# A minibinder for an Aphidomorpha glycolipid transfer protein domain-containing protein

Target sequence: MLYSILLFYNLKMFSVAAVQSAFHEALVQDQDVDIKNYVLAYQELCKFCSHLGGLFSFVVNDLEDKIGCLNQLVTEDELHFSTVQNMLNHETSNKLVFSGRSGSVTLLRLHRGLEFIILFMSKLLKLQPNDSTKRSAQEAYSQTLAKHHSWLIRNGALFAMNFLPCQRALYDQTIGNTSVEETLNTMPEMISKASKVHERVNNLLSDYEILNIP

Starting binder, 73 residues: MSFYLESLKKQAEYFREKAPELADELEDFVKYAEENNLSSEAQQEFLIKLFNKYFGNFLDGDSLDDILRAKRQ

Modelled complex:
């Protein structure tokens, strides 16, 4: 009973090792990306956002919606949605990319979000415990997602980031009882794996001429 | 006025020119919260609802018009 409760609690907290493992497993043959493992990695990243506090629920709700979209597609039609290459080929060949909410457009949105996450987490590694994280988040956002967002969304996001805690408190809120030292030791490899997945998805979206749509 | 409400008042001024409806909601809330001495928890619940109302399409970021324009190509 107590062991099961403690295990359940730990599964709710953000794990850098779990993200690293899922992105590692997402790197499959032929420069392709496995969608189930991409979803698993993003579900773990979503835990990070969910532990920042209720003010970021507008981000969490949107992430969960898009992650859920990809998860549903791969679960219901594994033949066509098992990998990013398979999905892009299927939806492009059948003119489904812009026919409602496609997996390809959903992936594009998550792909742009991942660029932000990678840059933000890279900046977090360089902070001292008492340093504010808000500037790092605002800088990472301005360098990545902001160019894809309207003035209203952009300035809403910048406003929300003013409520982010210092580096020490951010780790305490998101990783729970996991060692901060072990988390920081694992984080560079997690960023490396996330960057490799991001590069492959970027190339695939570019090959299908989806990367630069609005 | 609490630190939270003062920040909201400044933010309403920032949004005034380009998002007047959002600015109005922020100013109306600040006045209501001051008149009723709302707790910090109640103020946070307002902000959560406001953020979801105005910023809920966060990852899409792009206007619906931009998406529809891409479809025409």
């Amino acid at each position: 009973m107590l062991y099961s409760i403690l295990l359940f609690y730990n599964l709710k907290m953000f794990s850098v090792a779990a993200v690293q493992s899922a992105f590692h497993e997402a790197l499959v043959q032929d420069q392709d990306v496995d969608i189930k493992n991409y979803v698993l990695a993003y579900q773990e990243l979503c835990k990070f956002c969910s532990h920042l506090g209720g003010l970021f629920s507008f981000v969490v709700n949107d992430l969960e919606d898009k992650i859920g979209c990809l998860n549903q597609l791969v679960t219901e039609d594994e033949l066509h949605f098992s990998t990013v290459q398979n999905m892009l080929n299927h939806e492009t060949s059948n003119k489904l990319v812009f026919s409602g909410r496609s997996g390809s457009v959903t992936l594009l949105r998550l792909h742009r979000g991942l660029e932000f996450i990678i840059l933000f987490m890279s900046k977090l590694l360089k902070l001292q415990p008492n340093d504010s994280t808000k500037r790092s988040a605002q800088e990472a956002y301005s360098q990545t997602l902001a160019k894809h967002h309207s003035w209203l969304i952009r300035n809403g996001a910048l406003f929300a980031m003013n409520f982010l805690p210092c580096q020490r408190a951010l780790y305490d809120q998101t990783i729970g009882n996991t060692s901060v030292e072990e988390t920081l030791n694992t984080m560079p490899e997690m960023i490396s794996k996330a960057s490799k997945v991001h590069e492959r998805v970027n190339n695939l979206l570019s090959d299908y001429e989806i990367l630069n749509i609005p | 006025m609490s630190f939270y409400l003062e920040s909201l008042k400044k933010q309403a001024e920032y949004f005034r020119e380009k998002a007047p409806e959002l600015a109005d909601e922020l100013e109306d809330f600040v006045k209501y919260a001051e008149e009723n001495n709302l707790s910090s928890e109640a103020q946070q619940e307002f902000l959560i609802k406001l953020f979801n109302k105005y910023f809920g399409n966060f990852l899409d970021g792009d206007s619906l018009d931009d998406i529809l324009r891409a479809k025409r190509q």

The site on this glycolipid transfer protein domain was mostly helical. Target residues L55, F58, W151, F159 and F163 offered a hydrophobic surface to the binder's first and third helices. The binder loop after helix 3 reached a charged patch formed by target D62, K66 and R109.

All structures and changes in binding described here were predicted, not measured. Each mutant was built on, and compared with, the best design so far, called the baseline.

## The loop and helix 1

With L to M at position 59, engagement with the target was predicted to be preserved, and the baseline stayed. Like leucine, methionine lay against target D62, L63 and K66 and made a backbone hydrogen bond to D62. It also reached target R109, while binder Q44 lost touch with target L55.

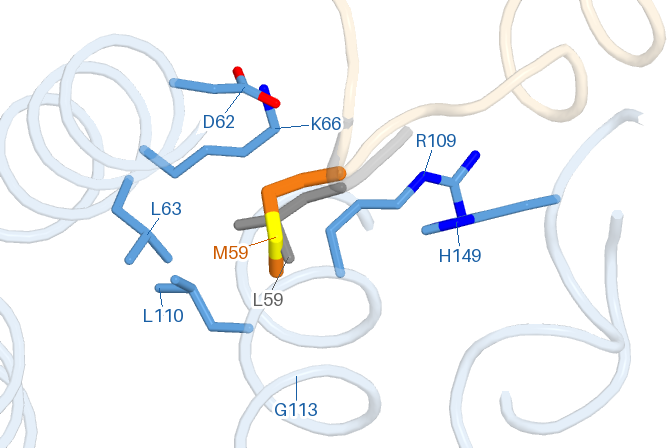
L to M at position 59, with the old side chain gray, the new one orange and target residues, including D62, L63, K66 and R109, blue. Only one of the repeated predictions is pictured each time, with dashes for its possible hydrogen bonds; the discussion ignores those that don't recur across predictions.

For Y to V at position 14, computed binding strength grew, and this mutant became the baseline. Tyrosine had touched target W151 and hydrogen-bonded to target N155, whereas valine kept only the W151 contact. Binder F55 gained a contact with target I153, but the local changes did not explain the improvement.

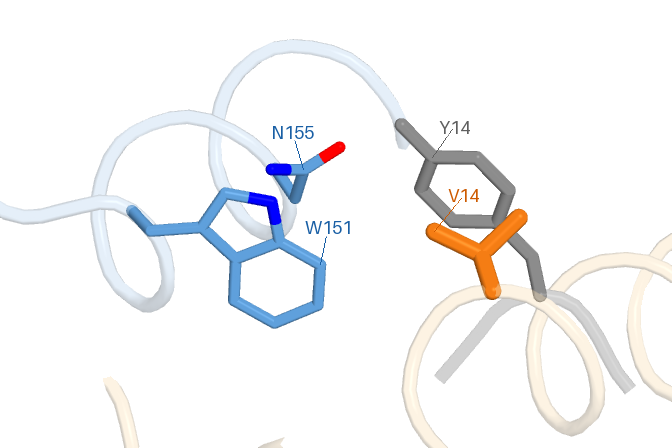
Y to V at position 14, beside target W151 and N155.

The model said F to E at position 58 weakened the interface, so it was dropped. This loop phenylalanine had nestled among target F58, V59, Y141, L145, H149 and I153. Glutamate retained only I153, the binder shifted, and hydrogen bonds to target N61, D62 and H149 disappeared. A charged group probably suited this largely hydrophobic pocket poorly.

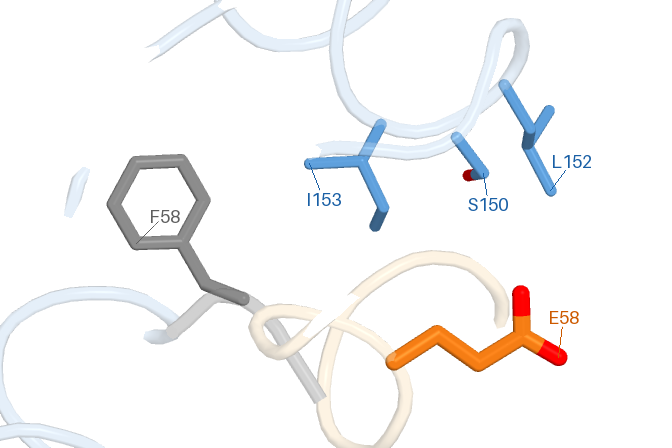
F to E at position 58, with the old binder laid onto the new pose, near target S150, L152 and I153.

Changing Y to S at position 4 left predicted affinity about the same and was not kept. Serine gave up tyrosine's contact with target F163, but binder M1 settled against target L55 and F163, perhaps compensating.

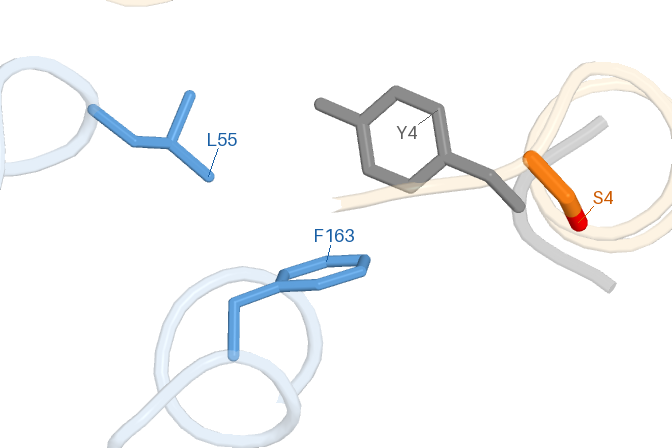
Y to S at position 4, near target L55 and F163.

## Helix 3 and the charged patch

When the binder took on F to V at position 51 and L to W at position 59, its predicted engagement was severely impaired, and neither was retained. In helix 3, valine still touched target L55 and F58 but lost phenylalanine's reach to F159 and A160. In the loop, tryptophan added target V59 and G113, while binder D60 lost its salt bridge to target R109. Either thinner packing or a crowded loop could have been responsible.

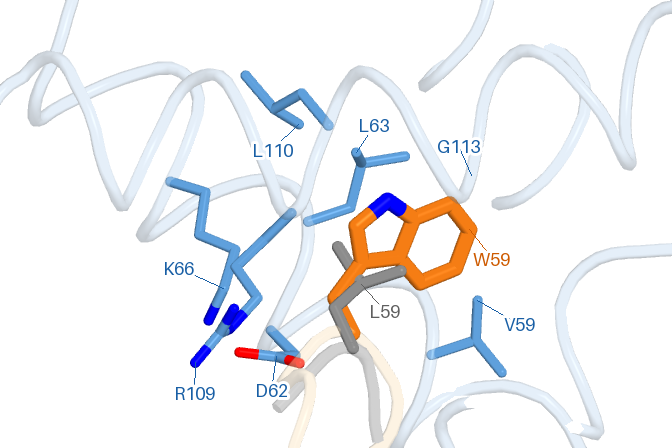
L to W at position 59, among target V59, D62, L63, K66, R109 and G113.

For L to H at position 47 with I to R at position 48, modelled binding strength shrank sharply, leaving the baseline in place. Histidine met target L55 and F159, where leucine had only grazed L55, and arginine added target S57 to isoleucine's G54 contact. However, binder G61 lost its backbone hydrogen bond with target S150. Placing polar groups against a greasy surface may have cost more than the added contacts returned, though neither mutation was tested alone.

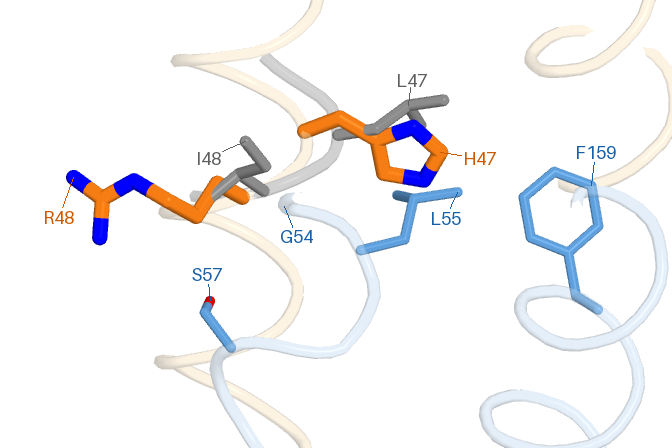
L to H at position 47 and I to R at position 48, facing target G54, L55, S57 and F159.

In the model, D to Q at position 60 with S to L at position 63 weakened the interface, and both were set aside. Aspartate had formed salt bridges with target K66 and R109, whereas neutral glutamine merely rested against K66. Position 63 made no lasting contact either way, and the bond between binder G61 and target S150 was again lost. The missing charge was a plausible cause, but the pair did not isolate it.

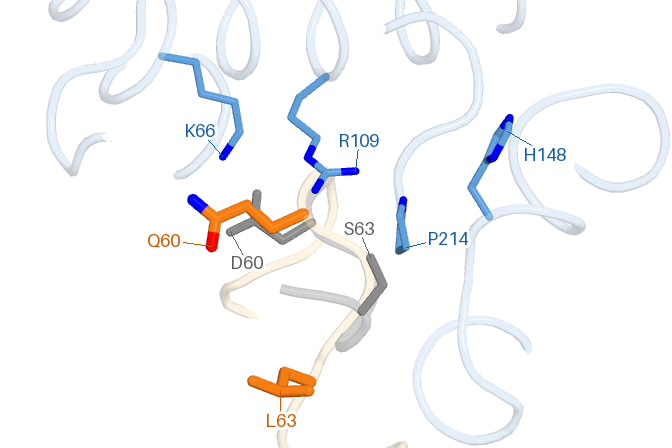
D to Q at position 60 and S to L at position 63, with target K66, R109, H148 and P214.

## Around target W151, and the binder's N-terminus

Changing V to F at position 14 kept predicted affinity about level, so valine stayed. The ring touched target N155 as well as W151, but that extra reach brought no clear benefit.

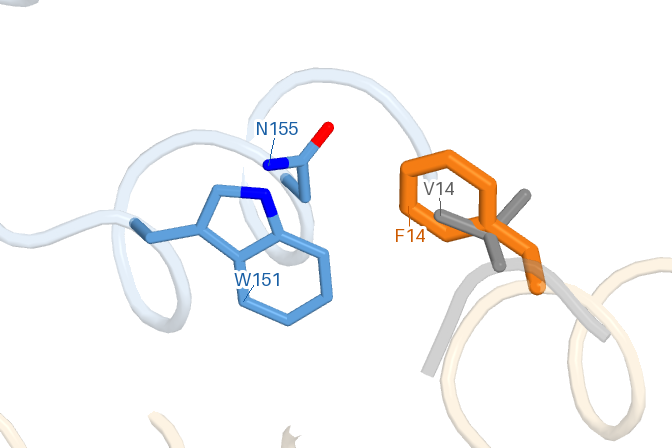
V to F at position 14, beside target W151 and N155.

With L to F at position 50 and D to E at position 62, engagement was predicted to be enhanced, and both entered the baseline. Neither residue at position 50 touched the target steadily, and both acids at position 62 only brushed target S150 and I153. Elsewhere, binder L47 gained contacts with target F159 and F163, and binder V14 with target N155. The benefit may therefore have been indirect, and it could not be assigned to either mutation.

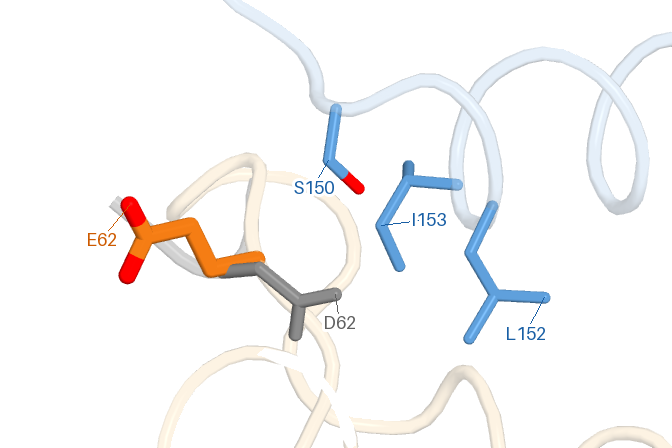
D to E at position 62, near target S150, L152 and I153.

For L to H at position 22, computed binding strength persisted, and the baseline was unchanged. This helix 2 position went from a glancing contact with target L152 to a fuller one, apparently to little effect.

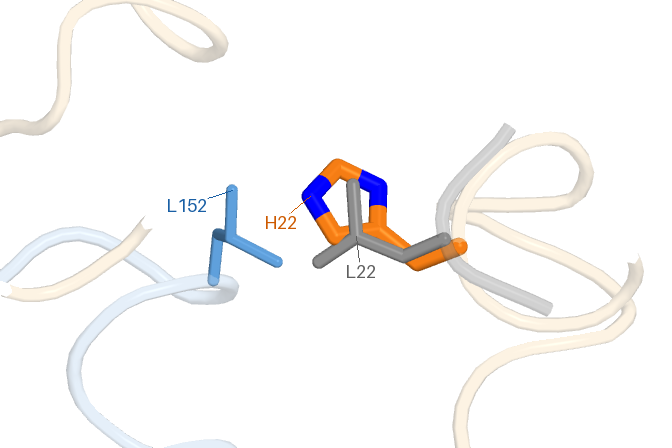
L to H at position 22, beside target L152.

The model said S to D at position 2 left binding essentially intact, and the mutation was not adopted. Neither side chain held a contact with the target, so the new charge had no evident partner there.

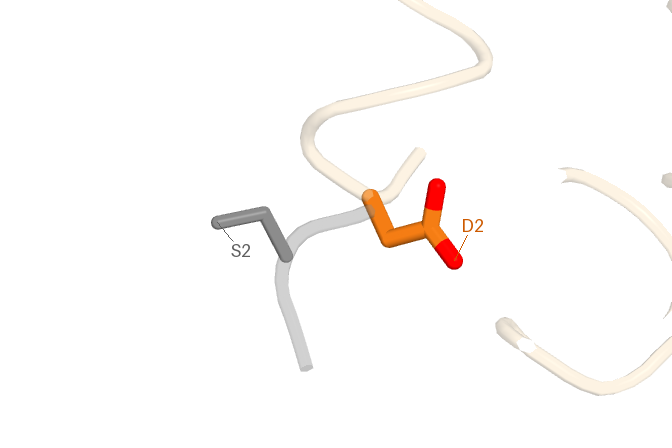
S to D at position 2, with the old binder laid onto the new pose and no target residue close enough to draw.

## Along the target helix from W151 to F163

Changing F to I at position 15 and D to G at position 60 greatly lowered predicted affinity, and the pair was discarded. Isoleucine kept target W151 and L152 but lost N155. Glycine gave up both salt bridges to target K66 and R109, and may also have loosened the loop. Binder Q44 and I48 lost target L55 too. This was consistent with a role for the aspartate, although the two mutations' shares remained unknown.

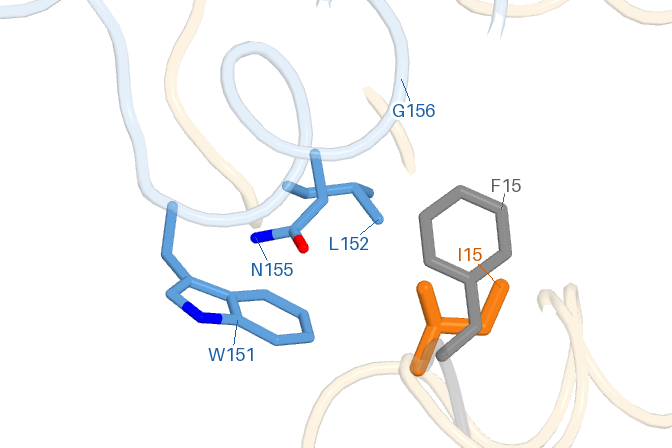
F to I at position 15, with target W151, L152, N155 and G156.

Once the binder took on L to M at position 8, its expected engagement was enhanced, making this the baseline. Methionine only skimmed target F159, which leucine had pressed against, but binder F50 now reached that ring. The flexible side chain may have let its neighbours pack more favorably.

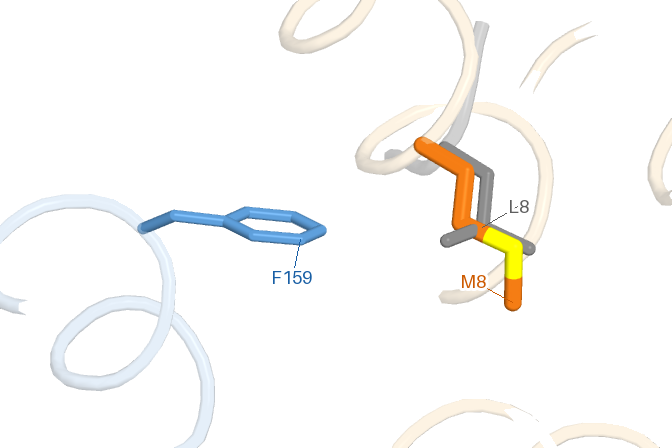
L to M at position 8, beside target F159.

For F to Y at position 51, predicted binding strength shrank, so phenylalanine stayed. Tyrosine hydrogen-bonded to the backbone of target G156 and touched target L55, but lost F159 and F163. Binder Q44 and I48 also came away from target L55. Burying a hydroxyl means stripping it of water, and the new bond probably failed to repay that cost and the disturbed packing.

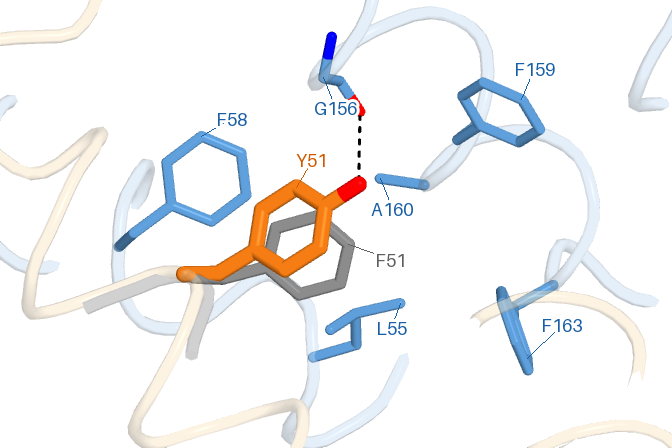
F to Y at position 51, among target L55, F58, G156, F159, A160 and F163.

According to the model, V to Y at position 14 left the interface about as strong, and valine was retained. The restored tyrosine lightly touched target W151 and N155, where valine had rested on N155, and binder Q11 lost its hydrogen bond to that residue's backbone. Valine's earlier advantage thus seemed to depend on the surrounding sequence.

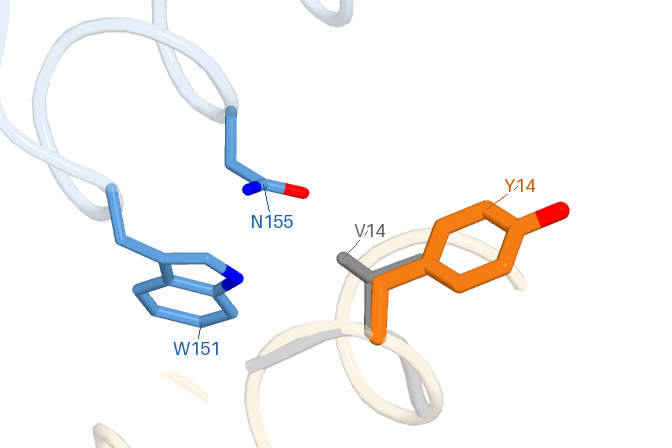
V to Y at position 14, beside target W151 and N155.

Changing M to I at position 8 together with F to Y at position 51 lowered predicted affinity steeply, and neither was kept. Isoleucine, like methionine, only grazed target F159. Tyrosine again bonded to target G156 and lost F163, while binder Q11 and F15 lost their links to target N155. The drop exceeded that for tyrosine alone, suggesting that branched isoleucine added a cost in this setting, although its own contacts did not show why.

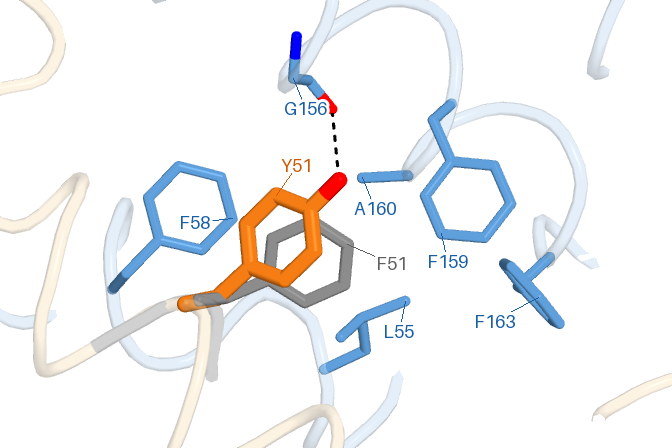
F to Y at position 51 in the double mutant, among target L55, F58, G156, F159, A160 and F163.

## The whole interface

The best design carried L to M at position 8, Y to V at position 14, L to F at position 50 and D to E at position 62. It was predicted to bind far better than the start, and its interface was modelled with confidence.

Final binder: MSFYLESMKKQAEVFREKAPELADELEDFVKYAEENNLSSEAQQEFLIKFFNKYFGNFLDGESLDDILRAKRQ

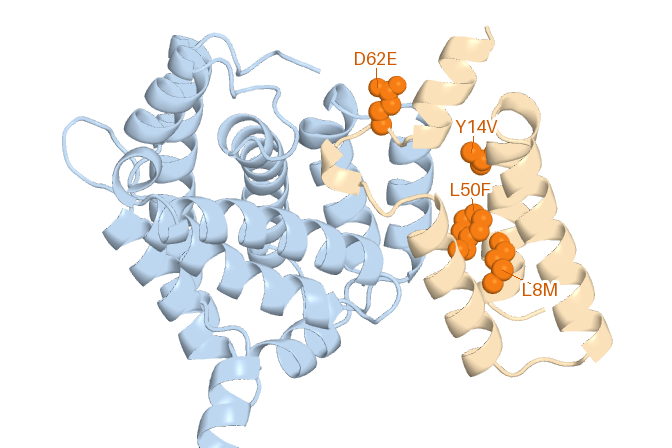
The final complex, with the target pale blue, the binder pale orange and side chains that differ from the start as orange spheres.

The predictions favored phenylalanine at binder positions 51 and 58, against the target's hydrophobic surface and pocket. Judging from paired mutations, they also favored hydrophobic residues at positions 47 and 48, and aspartate at position 60 facing target K66 and R109. Methionine was preferred at binder position 8, and binder F50 and E62 were favored as a pair. Positions 2, 4 and 22 tolerated the substitutions tried, position 59 accepted methionine, and position 14 showed no consistent preference.

The predictions argued against a negative charge at binder position 58 or a hydroxyl at position 51. With less certainty about the individual mutations, they also disfavored polar residues at 47 and 48, a small residue at 51 combined with a bulky one at 59, and removing the charge at 60.